# Designing a nanobody against a BlaI/MecI/CopY family transcriptional regulator

The target was a BlaI/MecI/CopY family transcriptional regulator, possibly a single domain of it: MLNQLERKILKIVADSQLLTKPELVKMLNGSAGGSTSTVESAARNLVNKKLLTSISPIGSTCYVITQKGIRLLQDDL

The starting nanobody, numbered sequentially along its chain, was: EVQLVESGGRLVRTGGSLRLSCAASGSISSIHIMGWFRQAPGKEREVVALIEPASGGTWHADFVKGRFTISRDNAKNTVYLQMNSLKPEDTAVYYCAALLYGKDRTYWGQGTQVTVSS

Co-folded model of the target and the binder:
Amino acid sequence: MLNQLERKILKIVADSQLLTKPELVKMLNGSAGGSTSTVESAARNLVNKKLLTSISPIGSTCYVITQKGIRLLQDDL
Amino acid sequence: EVQLVESGGRLVRTGGSLRLSCAASGSISSIHIMGWFRQAPGKEREVVALIEPASGGTWHADFVKGRFTISRDNAKNTVYLQMNSLKPEDTAVYYCAALLYGKDRTYWGQGTQVTVSS
Repeated sequence: MLNQLERKILKIVADSQLLTKPELVKMLNGSAGGSTSTVESAARNLVNKKLLTSISPIGSTCYVITQKGIRLLQDDL
Repeated sequence: EVQLVESGGRLVRTGGSLRLSCAASGSISSIHIMGWFRQAPGKEREVVALIEPASGGTWHADFVKGRFTISRDNAKNTVYLQMNSLKPEDTAVYYCAALLYGKDRTYWGQGTQVTVSS
């Protein structure tokens, strides 16, 4: 259902509950797939699946965990 | 780096109004996003409203749209949550949150209890 990067992003955002895109990219720096474009694509997939919410109208893109995202992480563990 | 102090939570009746305050201190020029989250008993913490101090941009969750308004007093480094038309479902501990430029974690206040009675 989720690939490794998507699952990692979901856990990171669930732990922080609020995170900007630049900070998410920074936390994933050092992975082979930690580029801005790969992180953006993975986060977009999570938003499309309703596991995260993307908030752009406040001047910067932020990701916020959703209840569905929390439940998905709980079900897998 | 930043300290957040909430105030204003109390017991109110259904249909009542309440204003929460969050005063920020410390490295306040580094604050990228501020906002309010809430956690009801037995539930996960959820976002209520966010504000970006630099732009004045705001965002409100759909479940509070039209009832709650986030705002900011630039001179006092204080963020407010005006809560109108309160319902028992709004009962929760309300937390102020701040995300700083260049940091990988959110800073939290200790929370303020809002209780809405029938």

All structures and binding effects described here came from computation, and none was measured.

1. Changing the binder's glycine 57 to asparagine, leucine 99 to serine and tyrosine 101 to tryptophan gave a mutant predicted to bind worse. Leu99 in CDR3 had rested against target Leu18, Leu19 and Thr20, which a small polar serine would probably cover poorly. The mutant could not be placed reliably, and the starting design remained the parent sequence.

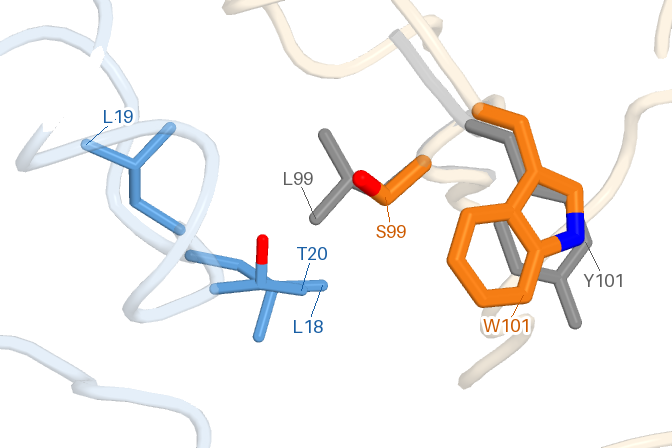
Leucine 99 to serine and tyrosine 101 to tryptophan, overlaid on the parent pose near target Leu18, Leu19 and Thr20, with old side chains gray, new ones orange and target residues blue. Dashes in these pictures mark polar contacts in a single prediction; the text counts only contacts that most of the models share.

2. Leucine 50 to valine, glutamate 52 to glutamine, leucine 99 to aspartate and aspartate 104 to glutamate worsened predicted binding. No dependable pose emerged. Binder Leu50 in CDR2 and Leu99 had both touched target Leu18, so shortening one and charging the other may have weakened that nonpolar contact.

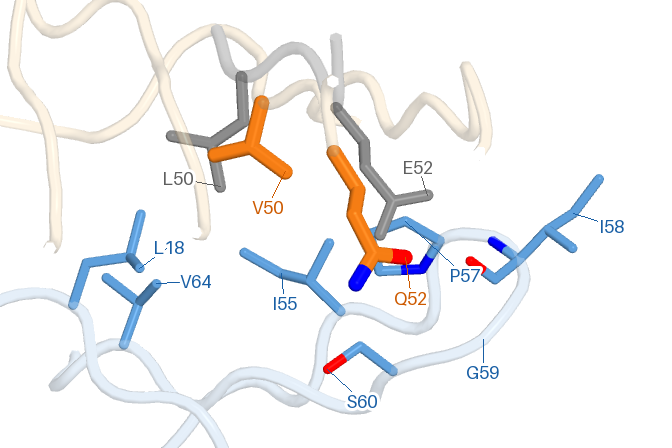
Glutamate 52 to glutamine and leucine 50 to valine, near target Leu18, Ile58 and Ser60.

3. With glycine 57 to methionine, tyrosine 101 to lysine and threonine 106 to tyrosine, the nanobody was predicted to bind worse. Thr106 in CDR3 had hydrogen-bonded to the backbone of target Ser16 and Leu18. Tyrosine's more distant hydroxyl seemed unlikely to do the same, although the new pose was uncertain.

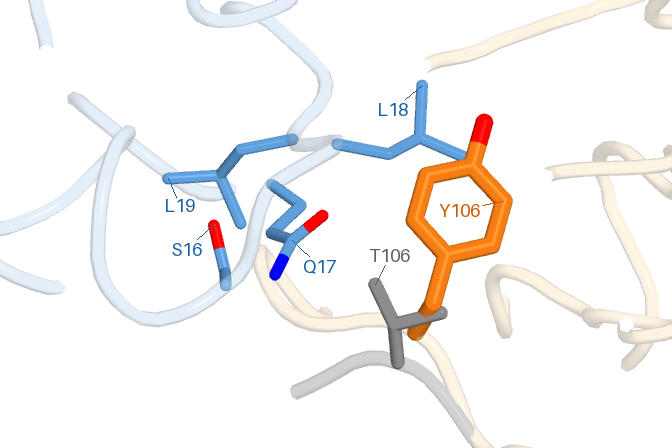
Threonine 106 to tyrosine, overlaid on the parent pose beside target Ser16 through Leu19.

4. Leucine 50 to tyrosine, glutamate 52 to tyrosine, threonine 58 to methionine and glycine 102 to alanine made predicted binding worse. Glu52 in CDR2 had contacted target Ile58 and Gly59 and hydrogen-bonded to Ser60. Two new rings may have crowded this region, but there was no trustworthy structure to confirm it.

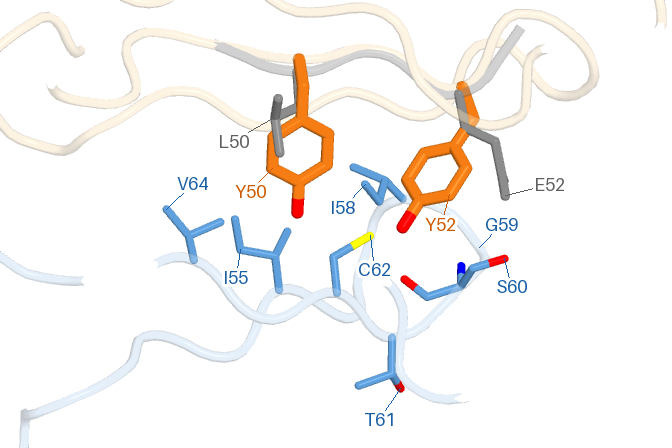
Leucine 50 to tyrosine and glutamate 52 to tyrosine, overlaid on the parent pose near target Ile55, Ile58 and Ser60.

5. A mutant combining leucine 50 to tyrosine, glutamate 52 to serine and leucine 99 to tyrosine was predicted to bind worse. Its placement was unresolved. The tyrosines may have fitted target Leu18 less well than the leucines, and serine may have fallen short of target Ser60.

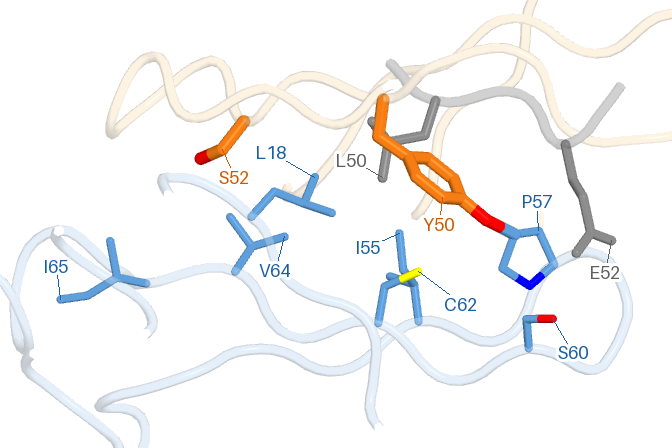
Leucine 50 to tyrosine and glutamate 52 to serine, near target Leu18, Ile55 and Ser60.

6. Glutamate 52 to histidine, threonine 58 to isoleucine, tryptophan 59 to methionine and threonine 106 to methionine led to worse computed binding. These changes replaced two hydrogen-bonding side chains and the CDR2 ring that had lain against target Ile55. Without a reliable pose, their effects could not be separated.

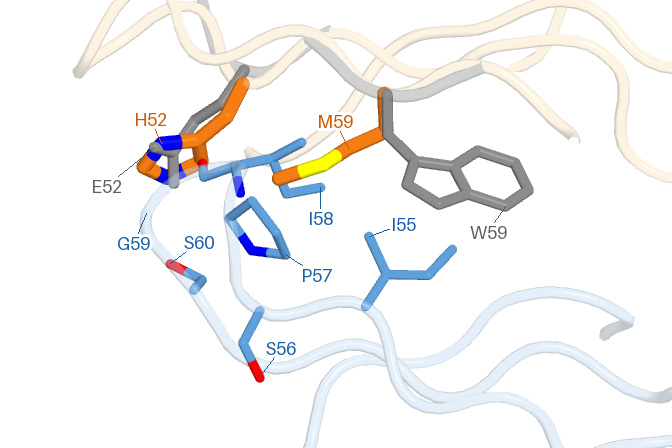
Glutamate 52 to histidine and tryptophan 59 to methionine, overlaid on the parent pose along target Ile55 through Ser60.

7. After isoleucine 33 to phenylalanine, leucine 50 to tyrosine and glycine 57 to serine, the nanobody was expected to bind worse. Ile33 in CDR1 had sat against target Leu18 and Cys62, with binder Leu50 also on Leu18. No clear pose formed, perhaps because aromatic rings were too bulky here.

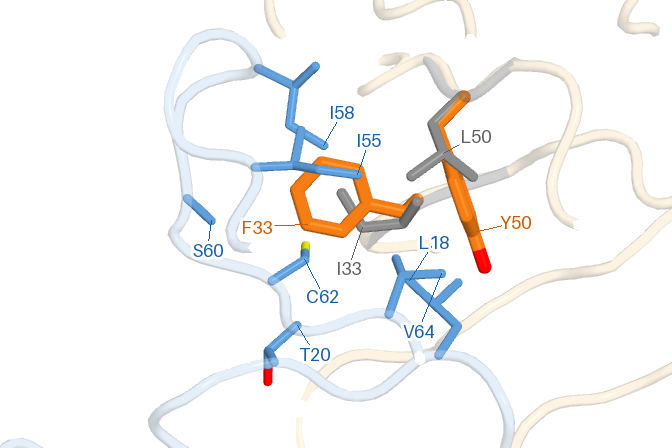
Isoleucine 33 to phenylalanine and leucine 50 to tyrosine, overlaid on the parent pose near target Leu18, Cys62 and Val64.

8. Histidine 32 to leucine, glycine 57 to serine, lysine 103 to tyrosine and threonine 106 to leucine left predicted binding about the same. Binder Leu106 traded backbone hydrogen bonds for nonpolar contact with target Leu18, while position 32 in CDR1 lost its bond to target Ser60. The pose shifted, and gains around target Thr53, Pro57 and Ile58 may have offset losses at Leu19, Thr20 and Glu23. The parent sequence stayed unchanged.

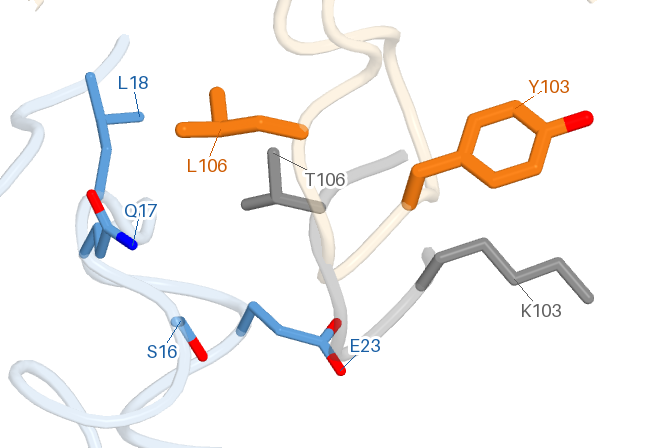
Threonine 106 to leucine and lysine 103 to tyrosine, near target Ser16, Leu18 and Glu23.

9. Isoleucine 33 to leucine, glutamate 52 to aspartate, tryptophan 59 to isoleucine and leucine 99 to lysine produced a mutant predicted to bind far better. In a shifted pose, binder Lys99 still touched target Leu18 and Thr20 and added a salt bridge to Glu23. Its hydrocarbon stem and positive tip plausibly suited this mixed surface. Binder Leu33 joined Ile59 on target Ile55, and binder Asp52 moved to target Pro57, giving up the Ser60 hydrogen bond. No change was isolated, and all four entered the new parent sequence.

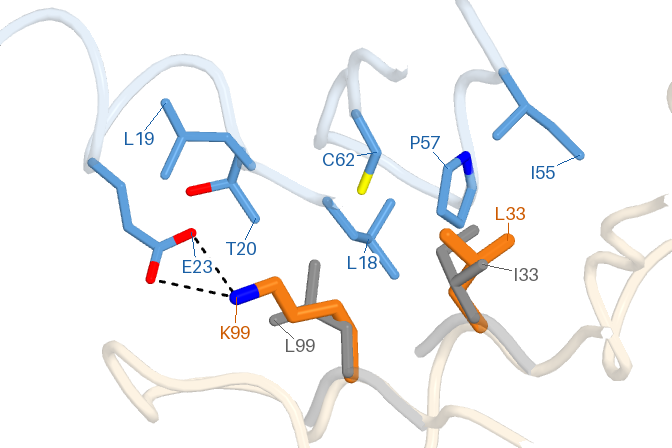
Isoleucine 33 to leucine and leucine 99 to lysine near target Leu18, Glu23 and Ile55, with the old binder overlaid on the new pose.

10. Predicted binding became far worse with leucine 50 to tryptophan, aspartate 52 to tyrosine and threonine 106 to arginine. In the parent, Leu50 met target Ile55 and Val64, Asp52 met target Pro57, and Thr106 met target Leu18. Every replacement was much larger, suggesting crowding, though the mutant had no dependable pose.

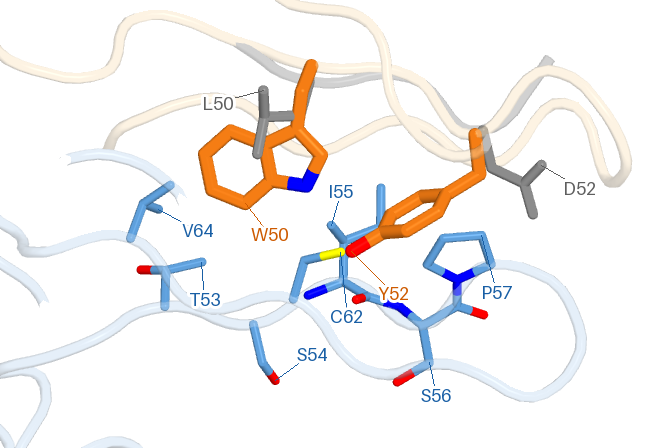
Leucine 50 to tryptophan and aspartate 52 to tyrosine, overlaid on the parent pose near target Ile55, Pro57 and Val64.

11. The mutant carrying leucine 33 to arginine, leucine 50 to tryptophan, aspartate 104 to arginine and arginine 105 to isoleucine was predicted to bind far worse. It could not be positioned with confidence. Binder Leu33 had nestled among target Leu18, Ile55 and Cys62, probably a poor place for a charge, and binder Asp104's salt bridge to target Lys26 was no longer possible.

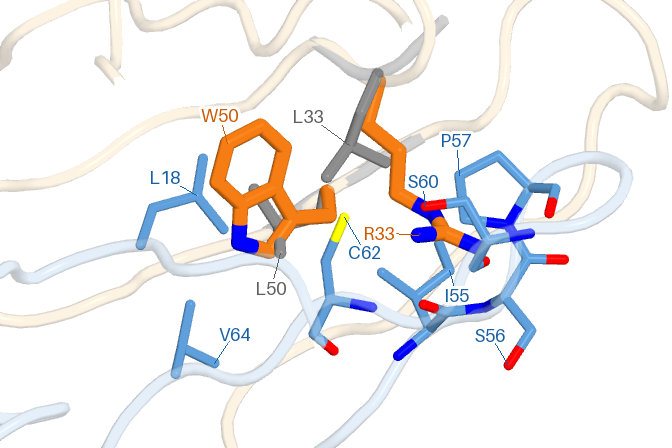
Leucine 33 to arginine and leucine 50 to tryptophan, overlaid on the parent pose near target Leu18, Ile55 and Cys62.

12. Aspartate 52 to glutamate, isoleucine 59 to tryptophan, aspartate 104 to tyrosine and threonine 106 to leucine worsened modelled binding. Tyr104 in CDR3 lay against target Glu23 and Met27 but lacked the salt bridge to Lys26. The pose moved, and binder Leu33 left target Leu18 and Ile55, possibly displaced by the larger CDR2 side chains.

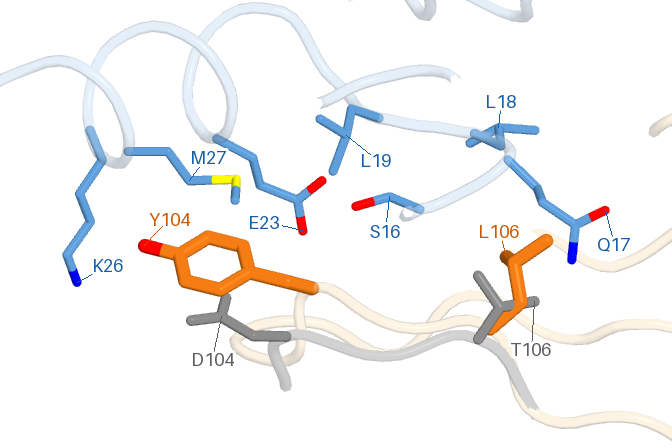
Aspartate 104 to tyrosine and threonine 106 to leucine near target Leu18, Glu23 and Met27, with the old binder overlaid on the new pose.

13. With tyrosine 101 to tryptophan, aspartate 104 to valine and threonine 106 to leucine, the nanobody was predicted to bind better. Binder Asp104 had held a negative charge beside target Glu23. Valine kept the contact without that repulsion, perhaps outweighing the lost bridge to target Lys26. Binder Leu106 lay against target Leu18 without threonine's hydrogen bond, and Trp101 only grazed target Ser60. This mutant became the parent sequence.

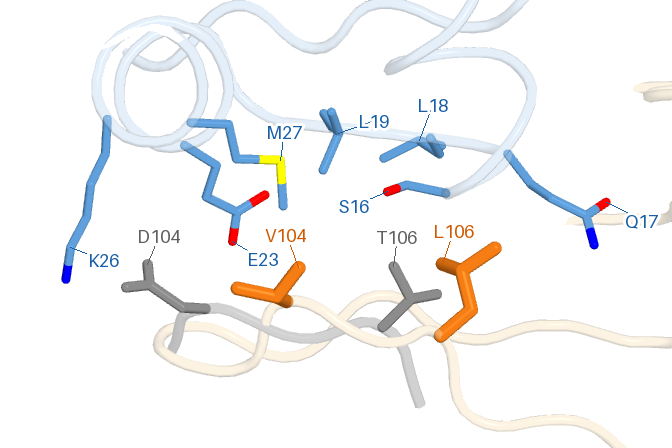
Aspartate 104 to valine and threonine 106 to leucine, near target Leu18, Glu23 and Lys26.

14. Leucine 33 to isoleucine, aspartate 52 to glutamate, lysine 99 to leucine and lysine 103 to tyrosine made predicted binding far worse. No reliable pose remained. Leucine could not replace binder Lys99's salt bridge to target Glu23, and isoleucine's different branching may have disturbed binder Leu33's fit against target Leu18, Ile55, Pro57 and Cys62.

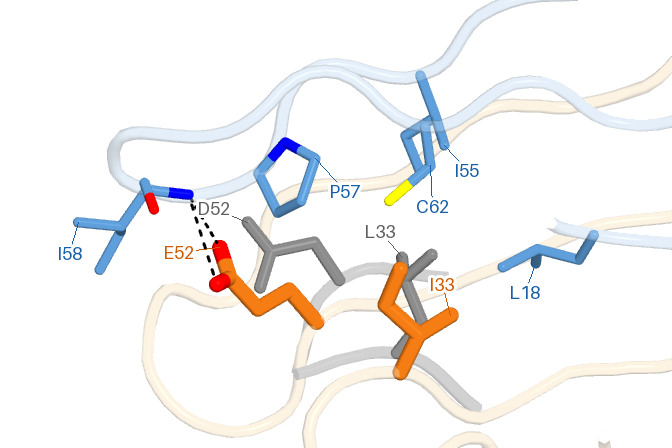
Leucine 33 to isoleucine and aspartate 52 to glutamate, near target Leu18, Ile55, Pro57 and Cys62.

15. Histidine 32 to tyrosine, proline 53 to valine, tryptophan 101 to arginine and arginine 105 to proline yielded a mutant predicted to bind better. Binder Tyr32 settled against target Pro57, which histidine had only brushed, and aromatic rings often pair well with proline. Binder Arg101 scarcely reached target Ile58, while Val53 and Pro105 made no lasting contact, so the contacts left their roles unexplained. All four changes passed into the parent sequence.

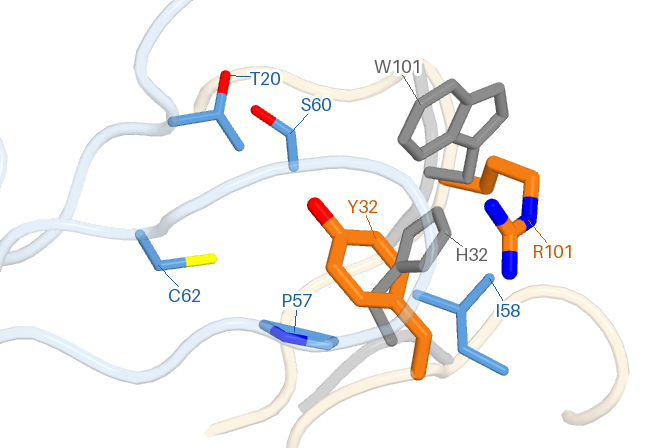
Histidine 32 to tyrosine and tryptophan 101 to arginine, near target Pro57, Ile58 and Ser60.

16. Computed binding was far worse after leucine 50 to methionine, aspartate 52 to leucine, isoleucine 59 to histidine and lysine 103 to tyrosine. Tyr103 in CDR3 hydrogen-bonded to the backbone of target Ile12 and also touched Ser16, Leu19 and Met27. However, the pose shifted, taking binder Tyr32 off target Pro57 and binder Leu33 off target Ile55 and Cys62. The new contacts apparently did not repay these losses.

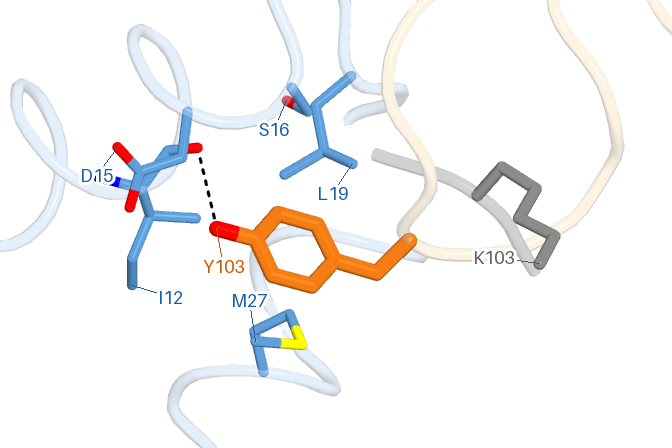
Lysine 103 to tyrosine near target Ile12, Ser16, Leu19 and Met27, with the old binder overlaid on the new pose.

17. Leucine 33 to isoleucine, isoleucine 59 to tryptophan, lysine 99 to leucine and valine 104 to tyrosine gave a mutant predicted to bind far worse. Binder Leu99 still touched target Leu18 but had no salt bridge to Glu23, and binder Ile33 no longer reached target Ile55. These losses probably outweighed binder Trp59's added contact with target Thr53.

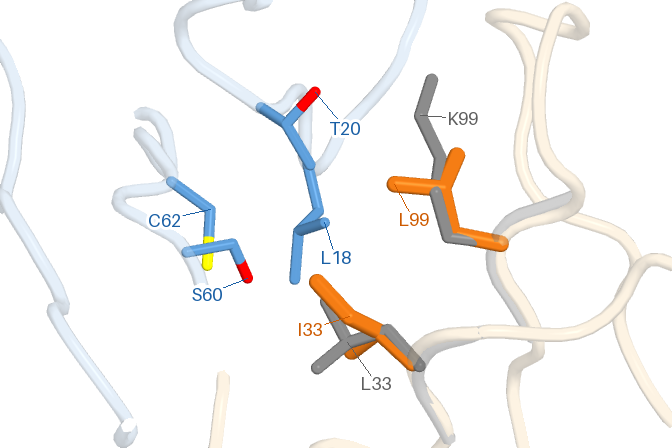
Leucine 33 to isoleucine and lysine 99 to leucine near target Leu18, Thr20 and Cys62, with the old binder overlaid on the new pose.

18. With aspartate 52 to methionine, isoleucine 59 to lysine, valine 104 to arginine and leucine 106 to glutamate, the nanobody was expected to bind far worse. Binder Ile59 and Leu106 had covered target Ile55 and Leu18, respectively. Charged replacements likely suited these nonpolar partners poorly, although the pose was too uncertain to tell.

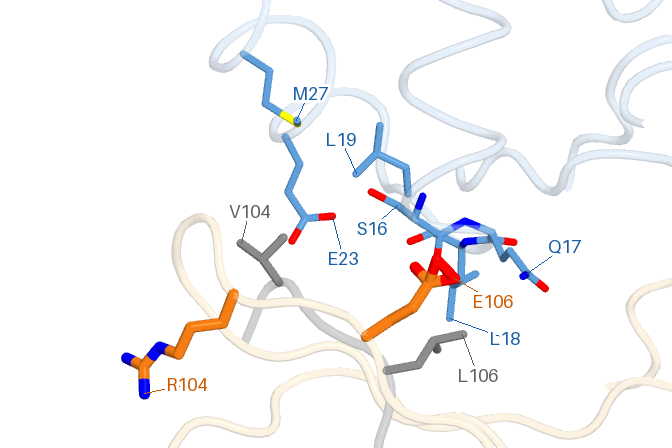
Leucine 106 to glutamate and valine 104 to arginine, near target Leu18, Glu23 and Met27.

The best design was mutant 15, with a confidently modelled interface and far better predicted binding than the start: EVQLVESGGRLVRTGGSLRLSCAASGSISSIYLMGWFRQAPGKEREVVALIDVASGGTIHADFVKGRFTISRDNAKNTVYLQMNSLKPEDTAVYYCAAKLRGKVPLYWGQGTQVTVSS

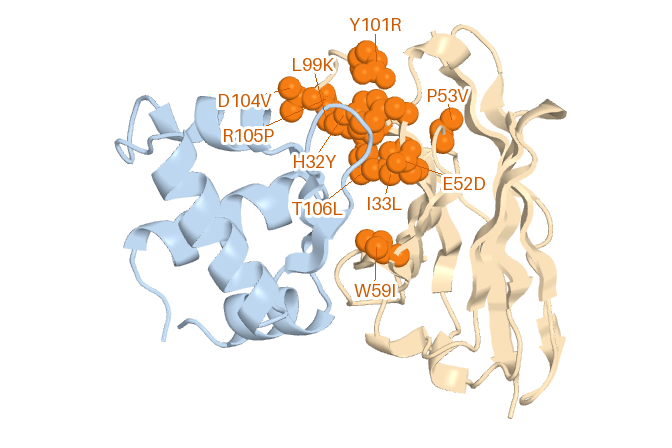
The whole final complex, with the target pale blue, the binder pale orange and side chains that differ from the start as orange spheres.

The predictions favored a binder that covered the target's nonpolar surface with medium-sized aliphatic side chains: Leu33 on target Ile55 and Cys62, Leu50 and Ile59 on target Ile55, and Leu106 on target Leu18. They also favored positive Lys99 and small, neutral Val104 at target Glu23, with aromatic Tyr32 and short Asp52 at target Pro57. The binder's unchanged framework completed the interface, with Phe37, Glu44, Glu46, Val47, Phe63 and Trp108 meeting target Gln17, Val64, Gln67 and Ile70.

Because changes always came in groups, each preference remained an inference. On the binder, the predictions disfavored aromatic rings at positions 33, 50, 52 and 104, charges at 33, 59 and 106, and the loss of Leu33 together with Lys99. They also argued against gaining new contacts at the cost of pulling CDR1 away from target Ile55 and Pro57.